An aspartate on a loop of translation initiation factor 3, here from a hydrothermal vent metagenome, sat where a cluster of charged residues met a hydrophobic patch. A 94-residue minibinder was modelled across this site.

Target sequence: MDYGKYKYQMSKKAHEAKKKQTVILVKEVKFRTRTDEHDFQFKLRNIKRFLGQGNKVKAAVFFRGREITHPEIGRVMLDRVIEDTKDIAVIEQMTKFEGRNMILILAPDAAIMSAVAKEKEAGHNKQVKEEKETPDKQIKEEKEGTV

Starting binder: NRAARRRLIRRLRREGRRHIRILAEFLASTLPGISESQIRSLERRAMRQGERHIRRIARAANPEQIGNPSNLSEQLRRELREEFLREFRRRFGQ

Predicted complex (target, then binder):
């Protein structure tokens, strides 16, 4: 009886199952109280990109020296982040101080991410089918979705 | 007070287009297989369907809400998000 073949097949199955696991990371995006508008928009774009990857985002405003006496600056900044991501994210942790950092944690909106995940799966199968149907007005009567 | 109601409608339309644009841009960056044409079509369909929500909200608004429409703006945001997702699933959810 070929034990080595059995062992190889079991190892291969375990490897393939592990590759299908989804990993959720917490991506940190750092702000300063003096972050200008251009930099803010760049960081906001990154927040949206990380949310689109299915990751959580930790948005942190770091306060140096006397900046800590003006916490409203960080509050306003993170409130802008909340407002600009309200359509695509939910608040997992409300804005609060942790040491010299004001921290907000966002998670991707589950309904949008579920719809996106379904489309990514369907797009893979559909790409094969769509390559056959894309040329002009070729209307196929048969169901090609099975293959 | 028809003028005030017309101003509310214009505001809700402007806000609605902004919300739909944000959602569409998010999808475009997240789904690399979606073409610009498909995204614009999705935006147009969602906004076309969303017009019914805008008119219903504006028609039902009382004078206090017309003067301070923040709750109406939030209601519209929720309804347009659902409309956008419905259109997205219909177009791409196979």
């Amino acid at each position: 009886m070929d034990y080595g073949k059995y062992k190889y097949q079991m190892s291969k199955k375990a490897h393939e199952a592990k590759k299908k696991q989804t990993v959720i990371l917490v991506k940190e995006v750092k702000f300063r109280t003096r972050t200008d508008e251009h930099d803010f928009q760049f960081k906001l774009r990154n927040i949206k990109r990380f949310l689109g990857q299915g990751n959580k985002v930790k948005a942190a405003v770091f306060f140096r020296g006397r900046e800590i006496t003006h916490p409203e600056i960080g509050r306003v900044m993170l409130d802008r982040v909340i407002e600009d991501t309200k359509d695509i994210a939910v608040i997992e942790q409300m804005t609060k101080f942790e040491g010299r950092n004001m921290i907000l944690i966002l998670a991707p909106d589950a309904a949008i991410m579920s719809a996106v995940a379904k489309e990514k799966e369907a797009g893979h199968n559909k790409q094969v089918k769509e390559e056959k149907e894309t040329p002009d007005k070729q209307i196929k009567e048969e169901k090609e979705g099975t293959v | 007070n028809r003028a005030a109601r017309r101003r509310l409608i214009r505001r809700l339309r402007r806000e609605g287009r902004r919300h739909i644009r944000i959602l569409a841009e998010f999808l475009a960056s997240t789904l690399p297989g979606i073409s610009e044409s498909q995204i614009r079509s999705l935006e147009r369909r969602a906004m076309r369907q969303g017009e019914r929500h805008i008119r219903r909200i504006a028609r039902a608004a009382n004078p206090e809400q017309i003067g301070n429409p923040s709750n109406l703006s939030e209601q519209l945001r929720r309804e347009l998000r659902e409309e956008f997702l419905r259109e997205f699933r219909r177009r791409f959810g196979q």

All structures and outcomes were computed, and none was measured in an experiment.

That aspartate, target D87, faced binder H19 and L23 on helix 1. Farther along, binder F26 and T30 covered the patch, while helix 4 supplied salt bridges and more packing. Each trial mutated the incumbent, the best design so far, and only improvements were carried forward.

## Trial 1: L23→R/F26→Y

When L23→R/F26→Y was applied, predicted binding fell sharply. Binder L23 had rested against target D87, and F26 against target L51, G52, I88, I112 and M113. No reliable pose emerged. A hydroxyl may have suited that nonpolar patch poorly, but either mutation could have been responsible.

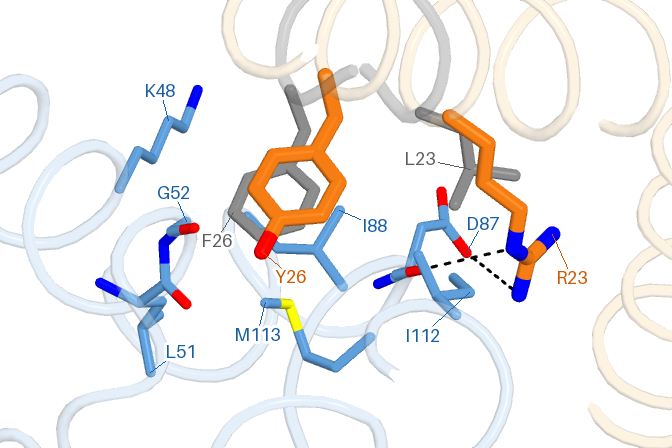
L23→R/F26→Y near target L51, D87 and I112, with old side chains gray, new ones orange and target residues blue. Dashes in these pictures mark polar contacts in a single prediction; the text follows the consensus of the predictions, so the two can differ.

## Trial 2: H19→K

The sequence containing H19→K was predicted to bind more loosely. The histidine had hydrogen-bonded to target D87, and the variant could not be placed with confidence. Positive charge alone was apparently no substitute for that contact.

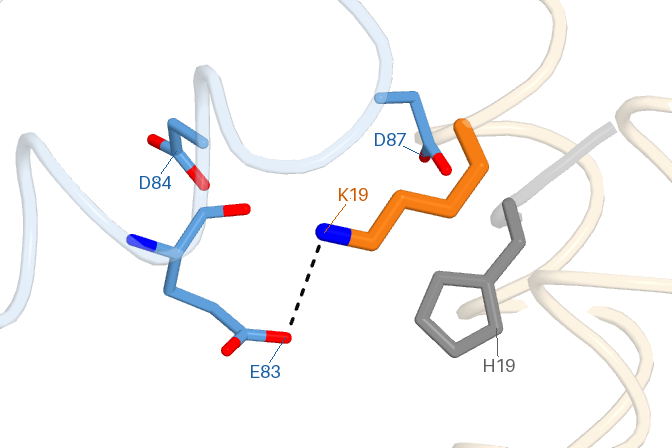
H19→K beside target E83, D84 and D87.

## Trial 3: F88→Y

The F88→Y variant was expected to bind far worse. On helix 4, F88 had lain against target A115 and E119. Tyrosine added only a hydroxyl, perhaps costly to bury there, though the pose was too uncertain to tell.

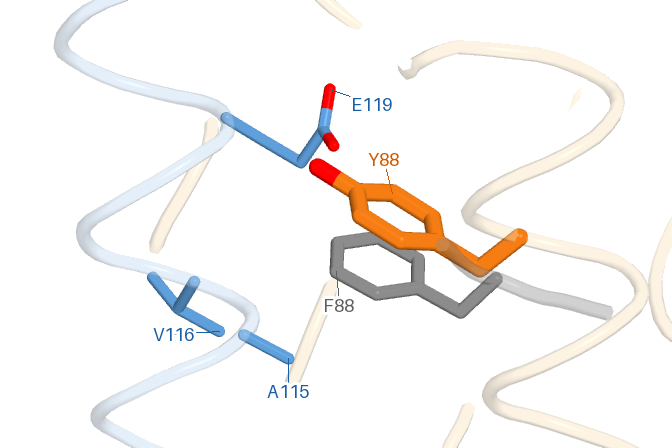
F88→Y beside target A115, V116 and E119.

## Trial 4: F88→Y/F92→I

Following F88→Y/F92→I, the complex showed greatly impaired binding in the model. Both helix 4 rings had touched target E119, and no dependable arrangement replaced theirs. Isoleucine at binder position 92 did not rescue the tyrosine.

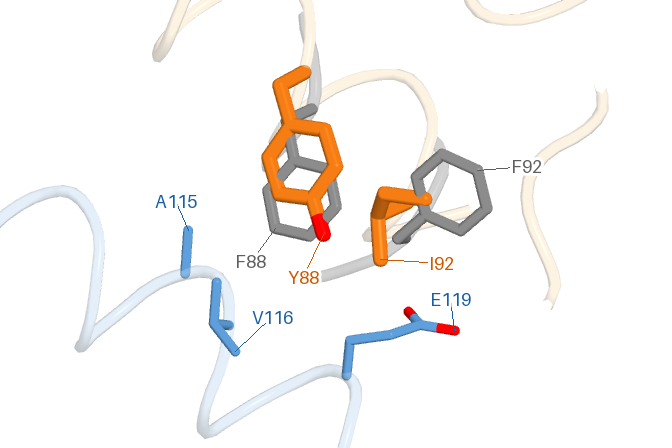
F88→Y/F92→I near target A115, V116 and E119.

## Trial 5: I22→F/T30→V

With I22→F/T30→V in place, the binder was predicted to fall far behind the incumbent. On helix 1, I22 had only grazed target D84 and D87, while T30 met target G52 and V116. The new pose was uncertain. A large ring beside carboxylates was a plausible problem, although this pair could not isolate it.

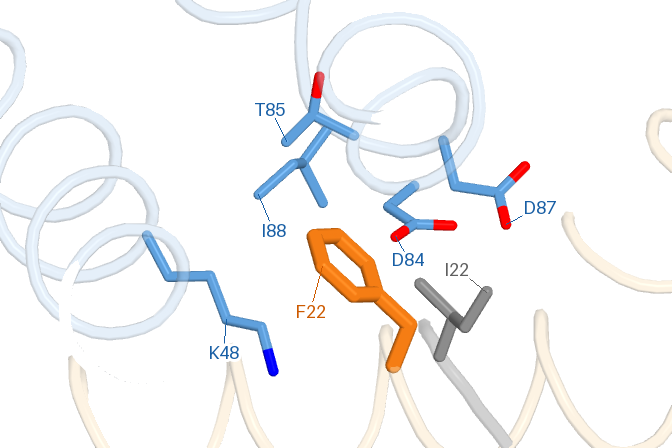
I22→F near target K48, D84 and D87.

## Trial 6: L27→Q/R81→M

Applying L27→Q/R81→M sent computed binding steeply down. Binder L27 had brushed target V116, and binder R81 had formed a salt bridge with target D109. Methionine cannot supply that charge, and glutamine is polar, but without a trustworthy pose neither explanation could be checked.

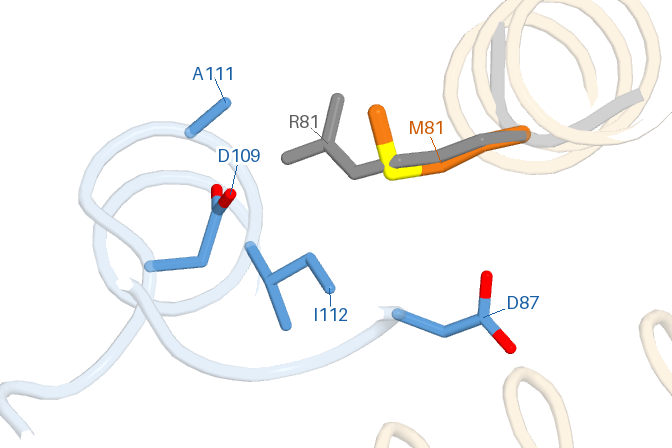
R81→M near target D109 and I112, with the variant laid onto the earlier pose.

## Trial 7: R81→K

The sequence containing R81→K was predicted to bind more tightly and became the incumbent. Lysine kept the salt bridge to target D109, while nearby binder L85 gained contact with target A111. The slimmer cation may have let helix 4 settle more closely.

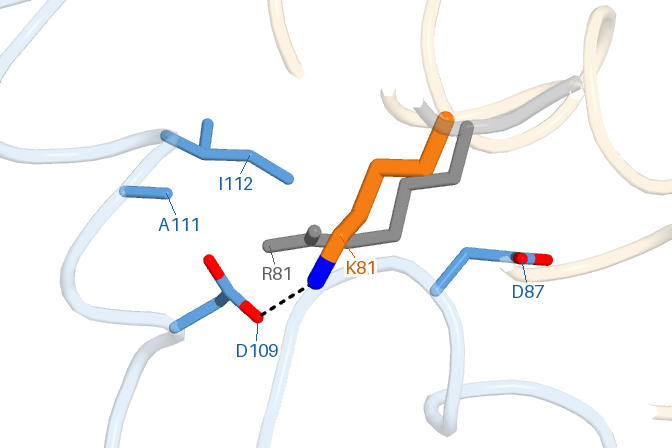
R81→K beside target D109, A111 and I112.

## Trial 8: F26→Y/L27→A/L31→G

The F26→Y/L27→A/L31→G variant was modelled as binding far worse. Binder L31, in the loop after helix 1, had leaned on target V116, E119 and K120. Trimming both leucines removed nonpolar surface, while tyrosine again altered the ring on the hydrophobic patch. No convincing pose distinguished these effects.

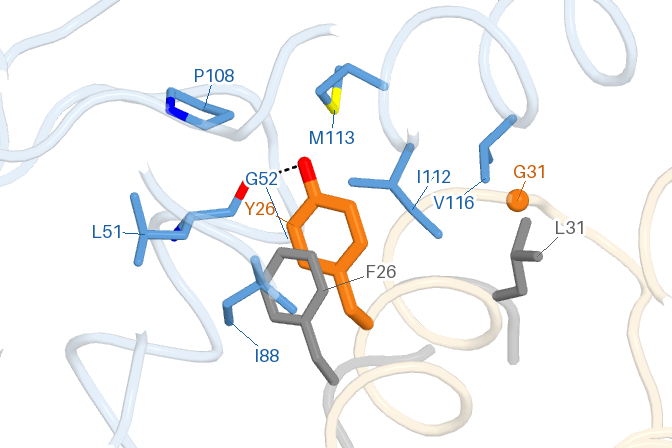
F26→Y/L31→G near target L51, I112 and V116.

## Trial 9: L85→E/Q94→S

Following L85→E/Q94→S, predicted binding was severely impaired. Binder L85 had covered target A111 and I112, and the terminal Q94 had touched target K118. Placing a carboxylate against nonpolar residues seemed the likelier cost, although the mutations came together and the geometry was unresolved.

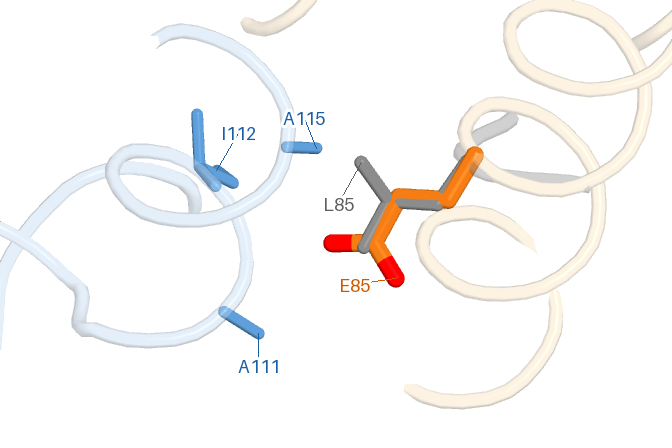
L85→E near target A111, I112 and A115, with the variant laid onto the earlier pose.

## Trial 10: T30→Q/L31→Y/R77→M

With T30→Q/L31→Y/R77→M, the binder was expected to underperform the incumbent by a wide margin. Binder T30 and L31 had both contacted target V116, while R77 on helix 4 hydrogen-bonded to the backbone of target K86. Crowding or loss of that bond could have mattered, but the variant had no reliable placement.

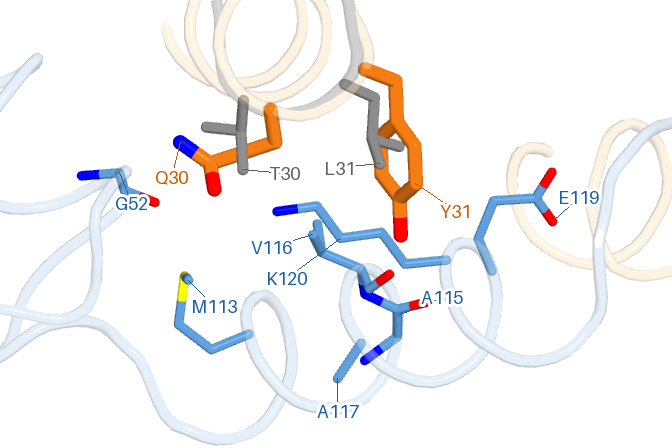
T30→Q/L31→Y near target G52, V116 and K120, with the variant laid onto the earlier pose.

## Trial 11: T30→V

When T30→V was applied alone, predicted binding stayed about flat, and the incumbent stood. Valine, similar in shape to threonine, kept the contacts with target G52 and V116. The hydroxyl therefore seemed dispensable, pointing toward I22→F as the trouble in trial 5.

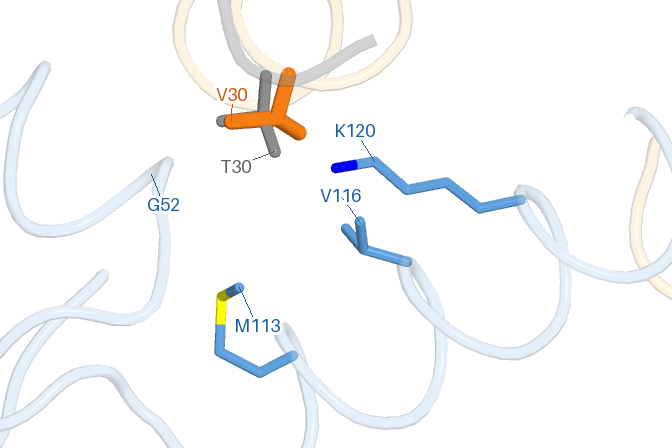
T30→V beside target G52 and V116.

## Trial 12: H19→R/G93→Q

The sequence containing H19→R/G93→Q was predicted to bind much more tightly, and both mutations were kept. Binder R19 formed salt bridges with target E83 and D87 and hydrogen-bonded to the E83 backbone. Arginine's broad guanidinium group can reach several acceptors, which may explain the contrast with lysine. Binder Q93 bonded to the backbone of target A115, where glycine had made no lasting contact, so neither mutation earned sole credit.

Binder R77 also gained a salt bridge to target D87, and binder K81 a bond to its backbone. In exchange, binder L23 lost a contact with target I112, and R77 its backbone bond to target K86.

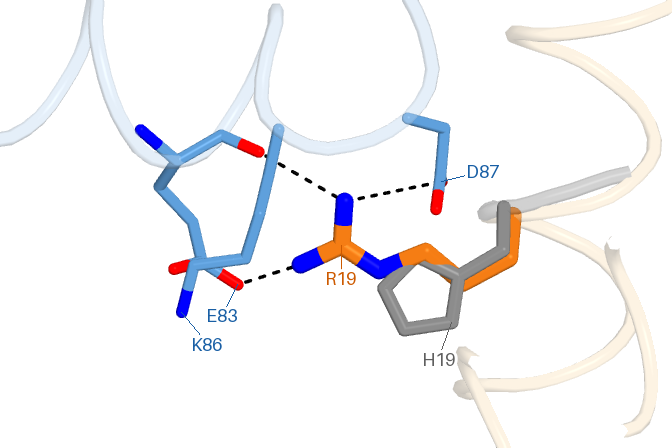
H19→R beside target E83, K86 and D87.

## Trial 13: L85→Y

The L85→Y variant was computed to bind far worse. Tyrosine retained leucine's contact with target I112 but lost target A111. That modest change hardly explained the drop, though a rigid ring may have fitted poorly.

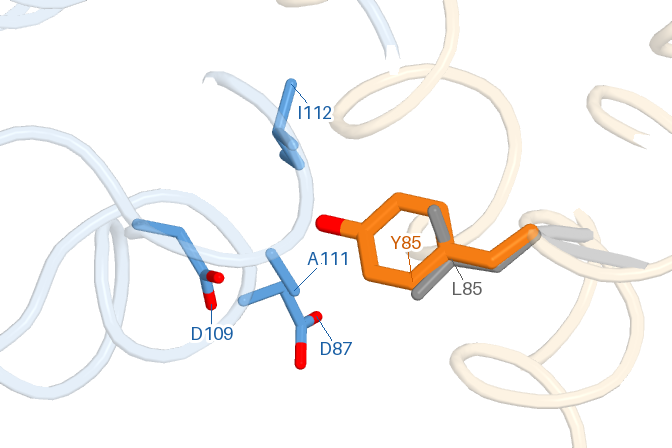
L85→Y near target A111 and I112, with the old binder laid onto the new pose.

## Trial 14: R18→H/L31→K

Following R18→H/L31→K, the modelled complex showed much weaker binding. On helix 1, R18's salt bridge to target D84 dwindled to a glancing contact from the shorter, mostly neutral histidine. Binder K31 still met target V116 and E119 but lost K120, possibly through charge repulsion. Elsewhere, binder K81 gained target I112, and binder L85 lost target A111. Either mutation could have driven the decline.

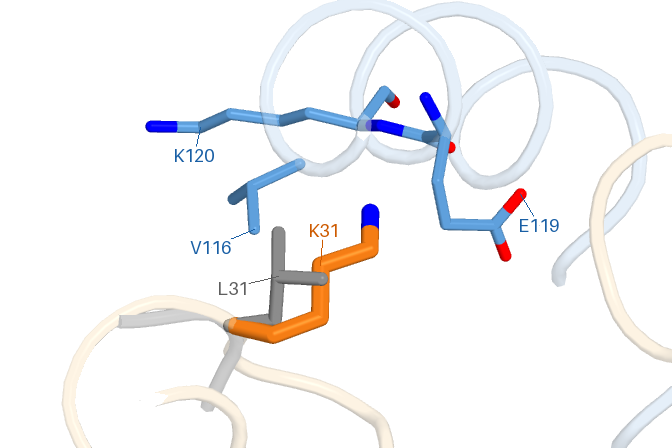
L31→K near target V116, E119 and K120, with the old binder laid onto the new pose.

## Trial 15: A3→R/L27→F/G33→S

With A3→R/L27→F/G33→S in place, the binder was predicted to outbind the incumbent and replaced it. Where L27 had skimmed target V116, F27 pressed against both I112 and V116. Binder K81 also gained target I112, while binder F26 and L85 lost target M113 and A111, respectively. Binder positions 3 and 33 made no persistent contact before or after, so fuller packing by the ring was the likely, though unisolated, cause.

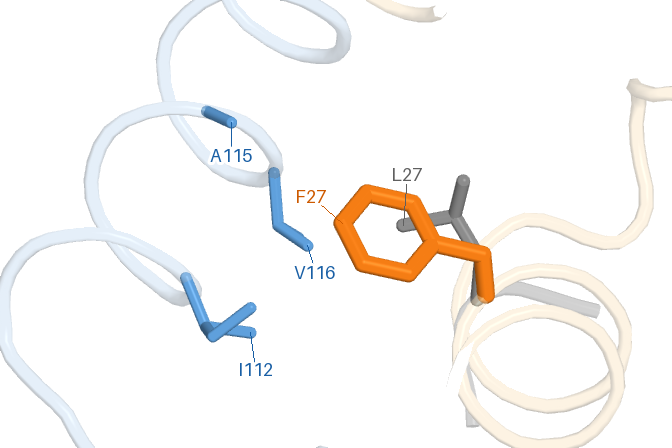
L27→F beside target I112, A115 and V116.

## Trial 16: R19→N

Applying R19→N lowered predicted binding. Short, neutral asparagine gave up arginine's bonds to target E83 and scarcely reached target D87. Binder R77 picked up a salt bridge to E83, apparently without making up the difference.

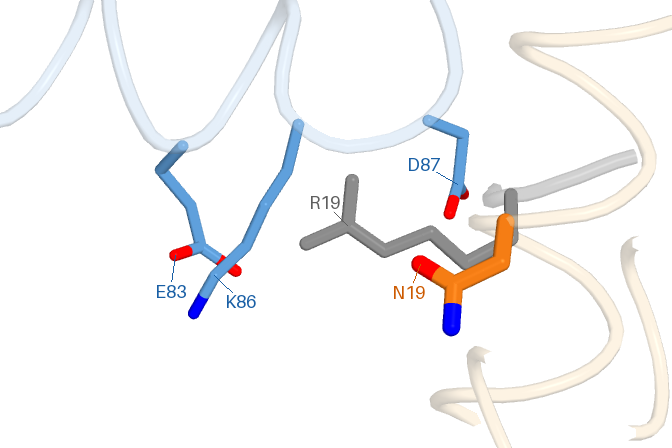
R19→N beside target E83, K86 and D87.

## Trial 17: R18→Y/L23→H

The sequence containing R18→Y/L23→H was expected to bind far more loosely. Binder Y18 traded salt bridges with target E83 and D84 for a hydrogen bond to D84, while binder H23 still lay against target D87. Binder R77 and K81 lost their bonds to D87, and K81 its packing there. New contacts from binder R19 and F26, to target D87 and M113 respectively, seemingly could not offset the weakened polar network.

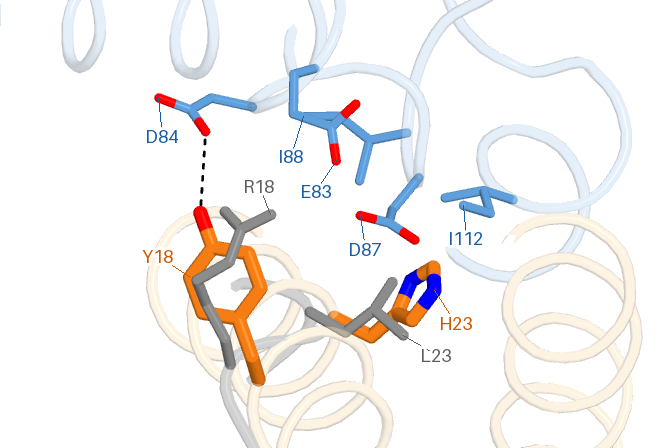
R18→Y/L23→H near target E83, D84 and D87.

## Trial 18: E74→Q/L85→F

The E74→Q/L85→F variant was predicted to bind far worse. Neutralizing E74 on helix 4 removed its salt bridge to target K86, and binder F85 met target A111 and A115 instead of I112. This echoed the earlier ring at position 85, although the lost charge may also have contributed.

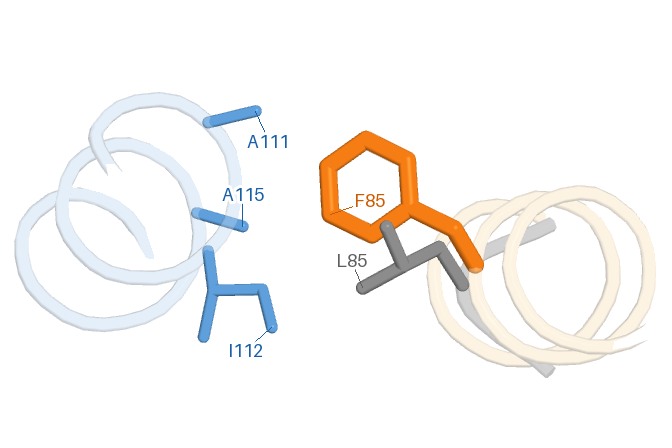
L85→F beside target A111, I112 and A115.

## What the predictions favored

The best design came from trial 15 and carried A3→R/H19→R/L27→F/G33→S/R81→K/G93→Q. Its interface was modelled with confidence, and its predicted binding was far better than the starting binder's.

Final binder: NRRARRRLIRRLRREGRRRIRILAEFFASTLPSISESQIRSLERRAMRQGERHIRRIARAANPEQIGNPSNLSEQLRRELKEEFLREFRRRFQQ

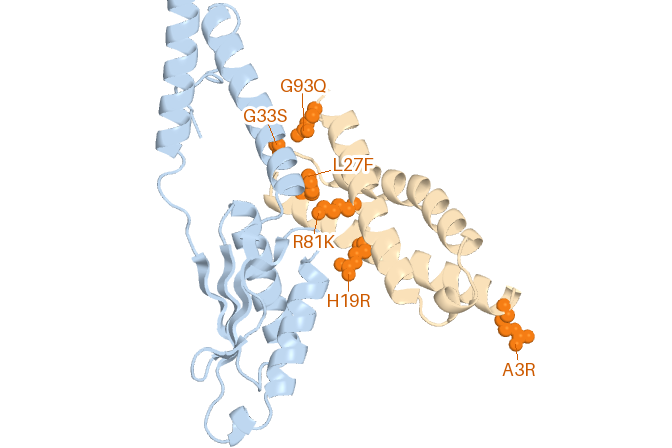
The final complex, with the target pale blue, the binder pale orange and side chains that differ from the start as orange spheres.

Against target E83, D84 and D87, the predictions favored long cations, with arginine at binder positions 18, 19 and 77. Lysine was preferred at binder position 81, facing target D109. Binder E74 paired with target K86, and binder Q93 offered a hydrogen bond to the target backbone, though neither was tested alone.

Over the target's hydrophobic surface, from L51 across I112 to V116, the favored binder placed phenylalanine at 26, 27 and 88, leucine at 31 and 85, and a small branched residue at 30. The clearest things to avoid were lysine or asparagine at 19 and tyrosine at 85 or 88. Combined mutations also argued, less directly, against a ring at 22, a hydroxyl at 26 and charge at 31 or 85.